# Tuning a nanobody against cytidine deaminase

The target is cytidine deaminase from the Terrabacteria group: MKIDYDKIYISASQARENAYAPYSRFSVGAAVLLRDGRIVAGANVENASYPLAICAERAALTAAYGAGARKEDIAAIGVVGATDLPISPCGACRQVIAELMDADAEVILYNLKKEKKIFRVKDLLPYPFEAGVLSDER

The starting nanobody, numbered sequentially like the target: QVQLQESGGGLVQAGGSLRLSCAASGSIKSSHVMGWYRQAPGKEREFVAAILSSGNPIYADSVKGRFTISRDNAKNTVYLQMNSLKPEDTAVYYCAVFDIVVMEVEYWGQGTQVTVSS

A model of the two together, with the target as the first chain:
Amino acid sequence: MKIDYDKIYISASQARENAYAPYSRFSVGAAVLLRDGRIVAGANVENASYPLAICAERAALTAAYGAGARKEDIAAIGVVGATDLPISPCGACRQVIAELMDADAEVILYNLKKEKKIFRVKDLLPYPFEAGVLSDER
Amino acid sequence: QVQLQESGGGLVQAGGSLRLSCAASGSIKSSHVMGWYRQAPGKEREFVAAILSSGNPIYADSVKGRFTISRDNAKNTVYLQMNSLKPEDTAVYYCAVFDIVVMEVEYWGQGTQVTVSS
């Protein structure tokens, strides 16, 4: 599948405009590209109880899973924020990406100038927490 | 349903300007993103510009700084002001509507020819 980076950027940017970020004033949008060409987008949704905030990446990935997608169906995720360099996902969001996407799937990070950095999922979080660890505790 | 009608194309010398219009009939939702694509002979259709629901524009790198997209919400019309035109801008320009709920281009216009002579 050839990835349409413009489609991802447009979708993530439109989603960012719907972010609920009254506390930080820092809006982030994300777009999950499915291998069939569909996009599932999300934006960060903050909470007065800060640990309950949901990042854009998690919003988009959980919506994709709720619509029936699984990791083999996901080609890429794009993330956009108002940063000087292409936005860097926080560690919690890197763990969500590592859980829900294939290691070789693309992560495209943008700023509002459409500058981008492209990573593979496996490049964002060394030694992530994995399900195999859980089964060792029988 | 949405129908799109482009106008404003034509022949212009390099360095010149054109203004394209795209009038949408039917209901334009706040979830719609309108934009422009183009297709040169023998090439695939490529993105040119889009205008987000907020009015914020997005441009392809090849046209940034030369083209300006704008929208008149009262008329359901999107404009593309094309300045400093180059022969490589020669193409059929298509208006497009992208619905964020469906997350794909839902409607295409019929296209308007832009020809830039050297």

None of these binders was made or tested, and every structure and binding effect is a computed prediction.

## 1. Val33Lys and Ile58Ala

Bottom line on Val33Lys with Ile58Ala: much poorer predicted binding than the starting design, the initial baseline. The binder's Val33, in CDR1, had rested against the target's Gln14, while its Ile58, in CDR2, lay across the target's Tyr9, Ile10 and Lys114. The mutant could not be placed reliably. Alanine removes most of a hydrophobic side chain and lysine brings a charge into a snug spot, so either could have been responsible.

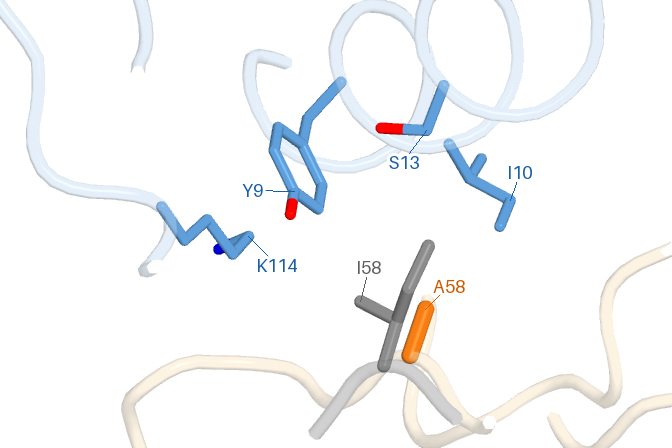
Ile58Ala near target Tyr9, Ile10, Ser13 and Lys114, with the old side chain in gray, the new one in orange and target residues in blue. Only one of the repeated predictions is pictured each time, with dashes for its possible hydrogen bonds; the description keeps to bonds found in a majority of the models.

## 2. Leu52Val and Ile58Arg

As for Leu52Val with Ile58Arg, this mutant was predicted to bind far more loosely. Leu52, in CDR2, had spanned the target's Ser13, Gln14 and Glu17 along one helix. Valine may be too short for that job, and arginine at 58 would put a positive charge near the target's Lys114. With two substitutions and no trustworthy pose, the causes could not be separated.

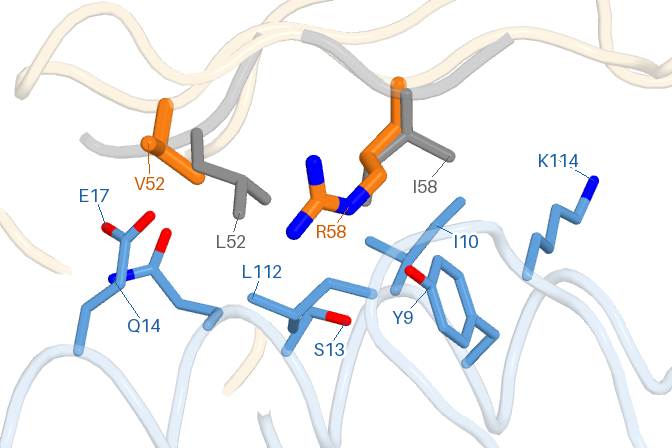
Leu52Val and Ile58Arg, overlaid on the baseline pose, near target Tyr9, Ile10, Ser13, Gln14, Glu17 and Lys114.

## 3. Val33Ile

In a word, the prediction for Val33Ile was better. Where valine had packed against the target's Gln14, isoleucine only grazed Gln14 and Ile10. It keeps valine's branched, nonpolar character and adds one carbon, but such light contacts do not really explain the gain. This mutant became the baseline.

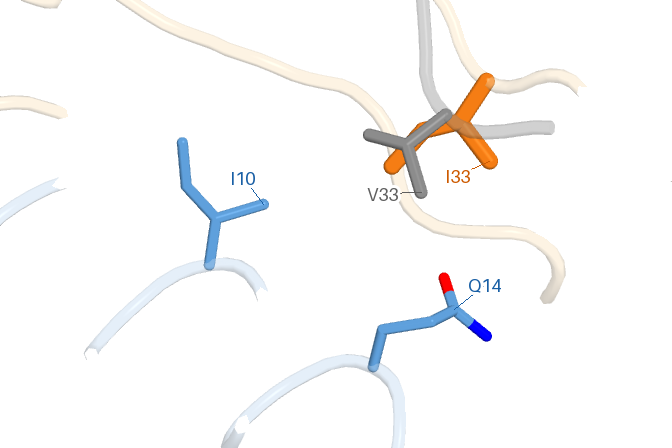
Val33Ile beside target Ile10 and Gln14.

## 4. Leu52Phe

Leu52Phe on this target was, by prediction, a severe impairment. Leucine had fitted against the target's Ser13, Gln14 and Glu17, whereas phenylalanine left the complex without a dependable pose. Both are hydrophobic, which suggests that shape matters here: a broad, rigid ring may not settle where leucine does.

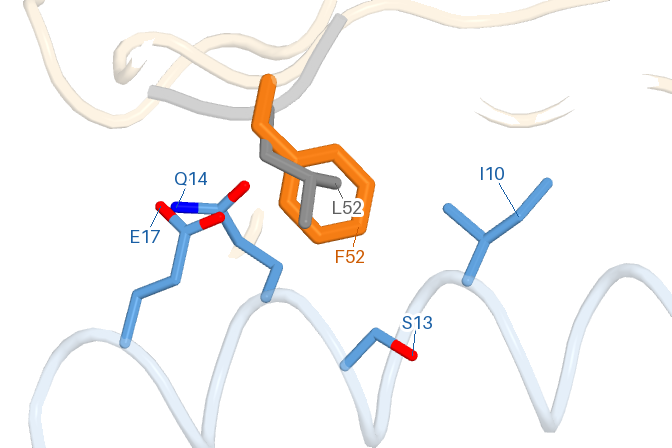
Leu52Phe near target Ile10, Ser13, Gln14 and Glu17.

## 5. Asn56Arg

The Asn56Arg mutant's modelled grip on the target was tighter than before. In CDR2, asparagine had hydrogen-bonded to the target's Glu17. Arginine gave that up and bonded instead to the target's Tyr9, Ser13 and Leu112 backbone, while also packing against Leu112. Its length and multiple hydrogen-bond donors probably suit the span between helix and loop.

Nearby, the binder's Asp61 gained a salt bridge to the target's Lys114, and a bond from the binder's Tyr59 backbone to that lysine, seen in the starting design, returned. Arg56 joined the baseline.

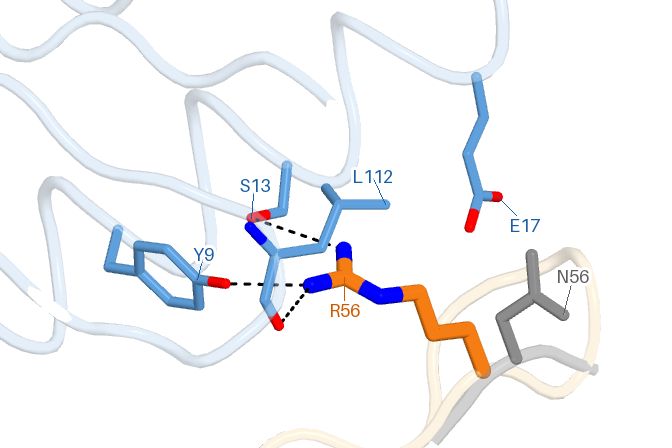
Asn56Arg among target Tyr9, Ser13, Glu17 and Leu112.

## 6. Ser54Lys

The bottom line on Ser54Lys was that predicted binding hardly changed. Serine, in CDR2, had held the target's Glu17 through both backbone and side chain. Lysine kept the backbone bond and the packing, but its side chain bonded to Glu17's backbone rather than forming a salt bridge. The binder's Ser53 gained a bond to Glu17 while its Tyr59 lost the one to target Lys114, perhaps an even trade. The baseline kept serine.

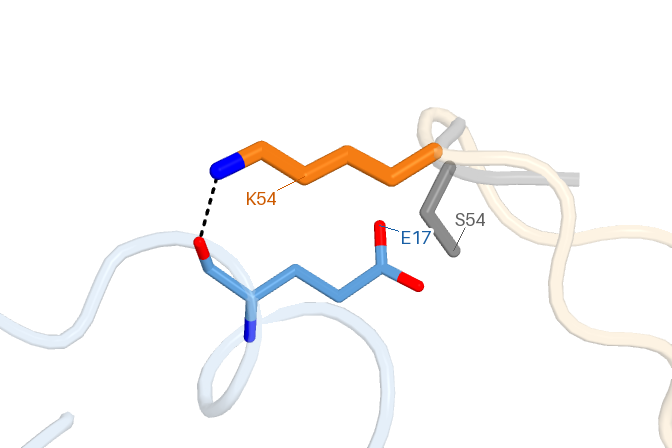
Ser54Lys beside target Glu17.

## 7. Ser54Tyr, Phe98Val and Met103His

With Ser54Tyr, Phe98Val and Met103His, the binder was expected to hold the target much more loosely, and no convincing pose emerged. Ser54 had bonded to the target's Glu17. In CDR3, Met103 had packed against the target's Ser11 and Ile39, while Phe98 had no consistent contact. Tyrosine might crowd Glu17, and histidine is a stiffer, more polar stand-in for methionine, but no substitution could be singled out.

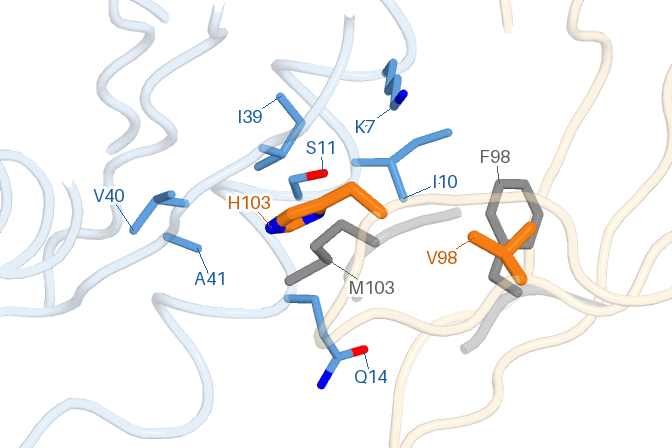
Met103His and Phe98Val, overlaid on the baseline pose, near target Lys7, Ile10, Ser11, Gln14 and Ile39.

## 8. Leu52Gln

Summed up briefly, the forecast for Leu52Gln was much worse. Leucine's contacts with the target's Ser13, Gln14 and Glu17 gave way to an uncertain pose. A polar side chain might seem a natural partner for those residues, but they also present carbon surfaces to pack against. Taken with the phenylalanine result, this suggested that the site needs both leucine's shape and its nonpolar character.

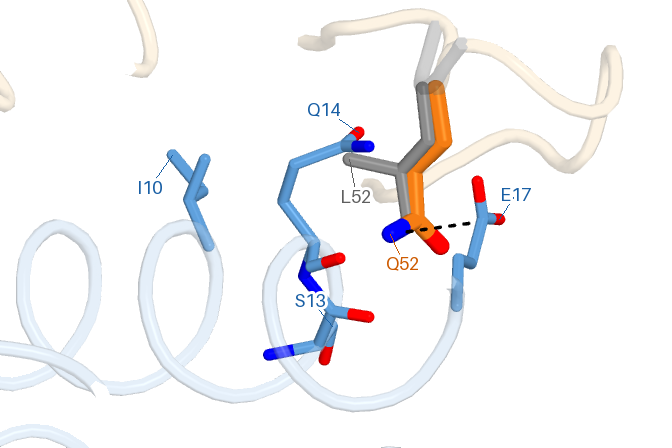
Leu52Gln near target Ile10, Ser13, Gln14 and Glu17.

## 9. Ser54Ile

Ser54Ile came out as a probable, and large, impairment to predicted binding. Serine had made hydrogen bonds with the target's Glu17, and the mutant had no well-defined position on the target. Isoleucine cannot make a side-chain hydrogen bond, and its branching near the backbone may disturb the loop. Size alone was an unlikely cause, since lysine had been tolerated.

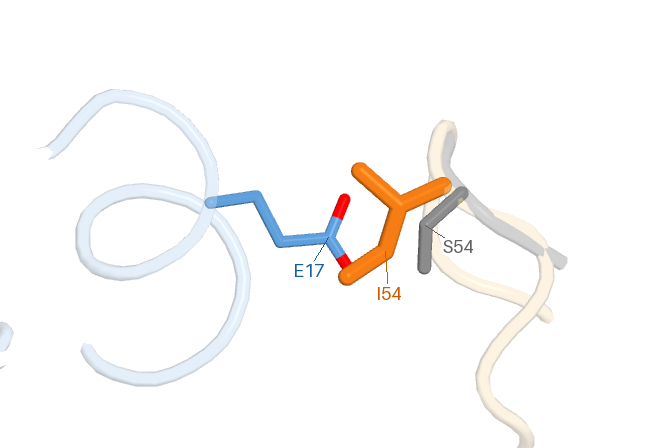
Ser54Ile, overlaid on the baseline pose, beside target Glu17.

## 10. Val101Ile and Glu104Asp

With Val101Ile and Glu104Asp, both in CDR3, the computed grip was about as tight as before. Neither valine nor isoleucine at 101 touched the target consistently. The shorter aspartate preserved glutamate's salt bridge to the target's Lys7 and also packed against it. Elsewhere, the binder's Tyr59 and Asp61 lost their bonds to the target's Lys114. The baseline stayed as it was.

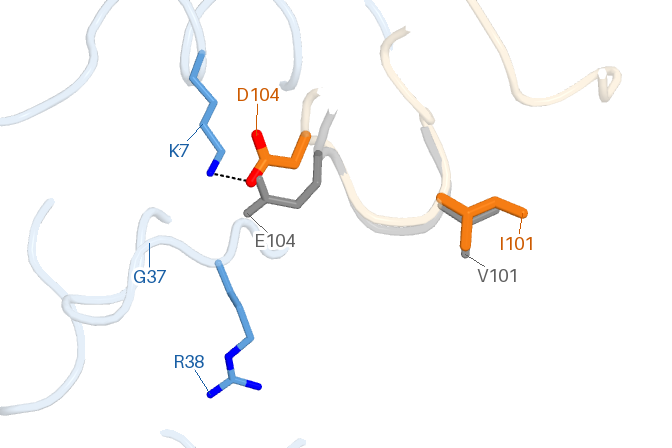
Glu104Asp and Val101Ile near target Lys7, Gly37 and Arg38.

## 11. Ile33Pro, Ile58Arg and Tyr59Leu

The verdict on Ile33Pro, Ile58Arg and Tyr59Leu together was far poorer predicted binding, with no credible pose. Ile33 had lightly touched the target's Ile10 and Gln14, Ile58 had covered its Tyr9, Ile10 and Lys114, and Tyr59 had bonded to Lys114 through the backbone. Leucine could in principle keep that bond, while proline might distort CDR1. Arginine at 58 was again a suspect, though again not on its own.

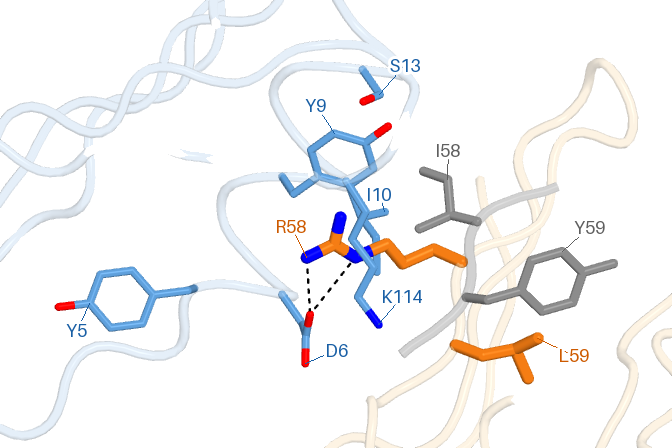
Ile58Arg and Tyr59Leu near target Asp6, Tyr9, Ile10 and Lys114.

## 12. Ser54Lys, Ile100Thr and Glu104Asp

Carrying Ser54Lys, Ile100Thr and Glu104Asp, the binder was predicted to bind more tightly. Lys54 engaged the target's Glu17 as in mutant 6, and the binder's Ser53 again added a bond to it, this time without the loss at Tyr59. Thr100, in CDR3, packed on the target's Gln14 as isoleucine had, and Asp104 kept the salt bridge to target Lys7.

Threonine may be a better neighbor for polar glutamine, and it was the only substitution not tried before, but the gain could equally have come from the combination. All three entered the baseline.

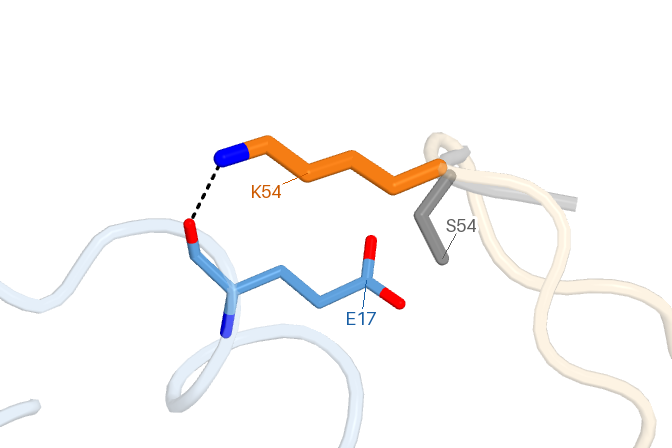
Ser54Lys next to target Glu17.

## 13. Phe98Thr

One word for Phe98Thr's predicted effect would be neutral. In this baseline, Phe98 packed against the target's Ile10. The smaller threonine made no lasting contact, and the binder's Asp104 also lost its salt bridge to target Lys7. Apparently neither interaction contributed much. The baseline retained phenylalanine.

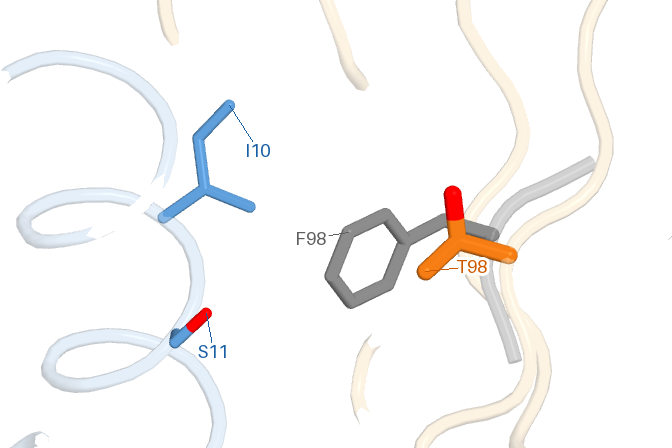
Phe98Thr near target Ile10 and Ser11.

## 14. Lys54Asn

For Lys54Asn, the prediction was a major impairment. Asparagine still packed against the target's Glu17 and hydrogen-bonded to it, but the bond from the binder's backbone disappeared, as did lysine's bond to Glu17's backbone. Serine and lysine had both supported the bond from the binder's backbone, so the loop's precise position may matter more than simply having a polar side chain.

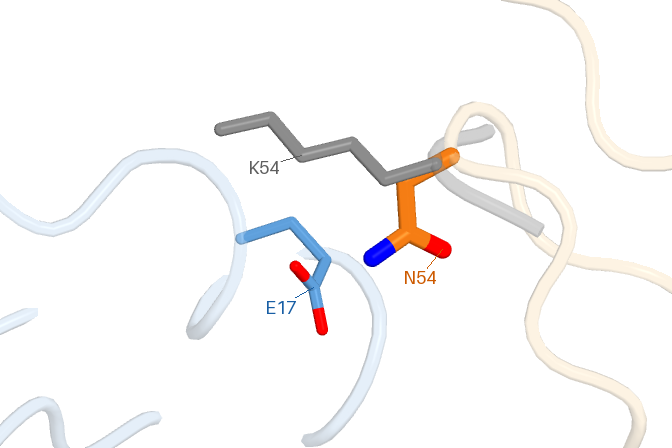
Lys54Asn beside target Glu17.

## 15. Phe98Ile and Val101Ile

Phe98Ile with Val101Ile gave a tighter modelled grip than before. Ile98 gave up phenylalanine's contact with the target's Ile10, and Ile101 brushed the target's Ile39, where valine had made no regular contact. The binder's Met103 gained packing against target Lys7, while the bonds from binder Ser53 to target Glu17 and from binder Asp104 to target Lys7 were lost. CDR3 may have settled more comfortably, but these mixed changes do not clearly account for the gain. Both substitutions were carried into the baseline.

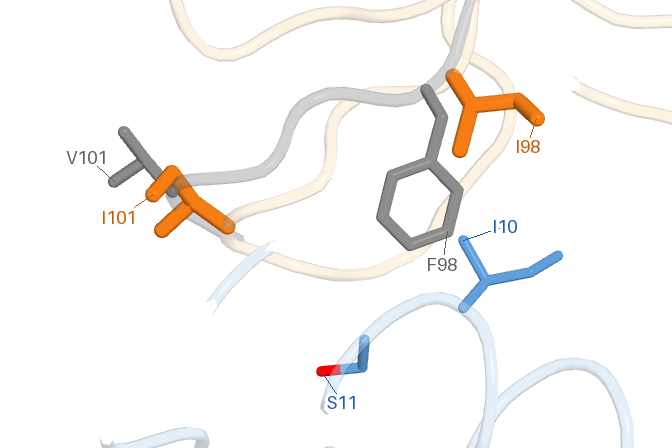
Phe98Ile and Val101Ile near target Ile10 and Ser11.

## 16. Lys54Leu and Ile58His

The upshot of Lys54Leu with Ile58His was much weaker predicted binding and an unresolved pose. Leucine cannot reproduce lysine's side-chain bond to the target's Glu17 backbone, and histidine puts a polar ring where isoleucine had packed against the target's Tyr9, Ile10 and Lys114. Either could have done the damage, and neither was kept.

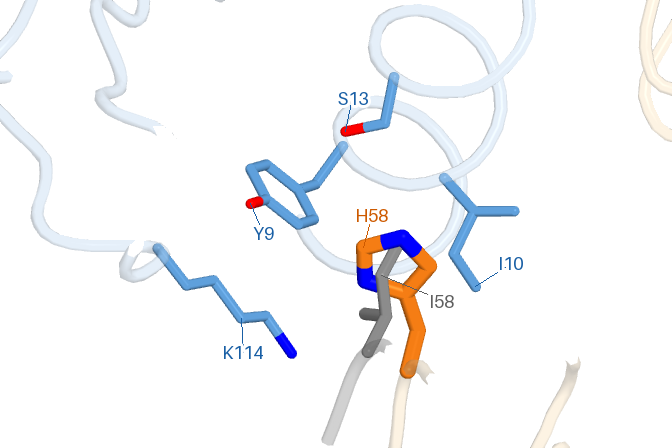
Ile58His near target Tyr9, Ile10, Ser13 and Lys114.

## What this target wants from a binder

The best design was mutant 15, predicted to bind far better than the start, with a confidently modelled interface. It carried Val33Ile, Ser54Lys, Asn56Arg, Phe98Ile, Ile100Thr, Val101Ile and Glu104Asp.

Its sequence: QVQLQESGGGLVQAGGSLRLSCAASGSIKSSHIMGWYRQAPGKEREFVAAILSKGRPIYADSVKGRFTISRDNAKNTVYLQMNSLKPEDTAVYYCAVIDTIVMDVEYWGQGTQVTVSS

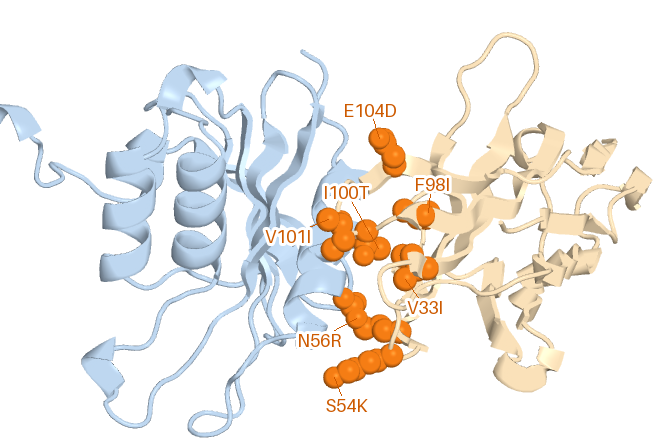
The whole final complex, with the target in pale blue, the binder in pale orange and side chains that differ from the start as orange spheres.

The predictions favor a binder that lies along the target's helix from Asp6 to Glu17 and reaches its Leu112 to Lys114, with CDR2 carrying much of the interface. On the binder, they favor leucine at 52, Ser53 bonding to target Gln14, and serine or lysine at 54 with a backbone bond to target Glu17. Arginine at 56 links the target's helix to its Leu112 loop. Isoleucine at 58, over target Tyr9 and Ile10, looks worth keeping, although it was only ever replaced alongside other substitutions.

Around this core, the binder's Phe47 covers target Asp6 and Ile10, while its Tyr59, Asp61 and Lys64 bond to target Lys113 or Lys114. Isoleucine is preferred to valine at binder position 33. In CDR3, Thr100 meets target Gln14 and flexible Met103 spreads over target Lys7, Ile10, Ser11 and Ile39. Binder positions 98, 101 and 104 appear more forgiving, and the salt bridge to target Lys7 seems dispensable.

The predictions argue most clearly against phenylalanine or glutamine at binder position 52 and isoleucine or asparagine at 54, and more tentatively against a small, polar or charged residue at 58.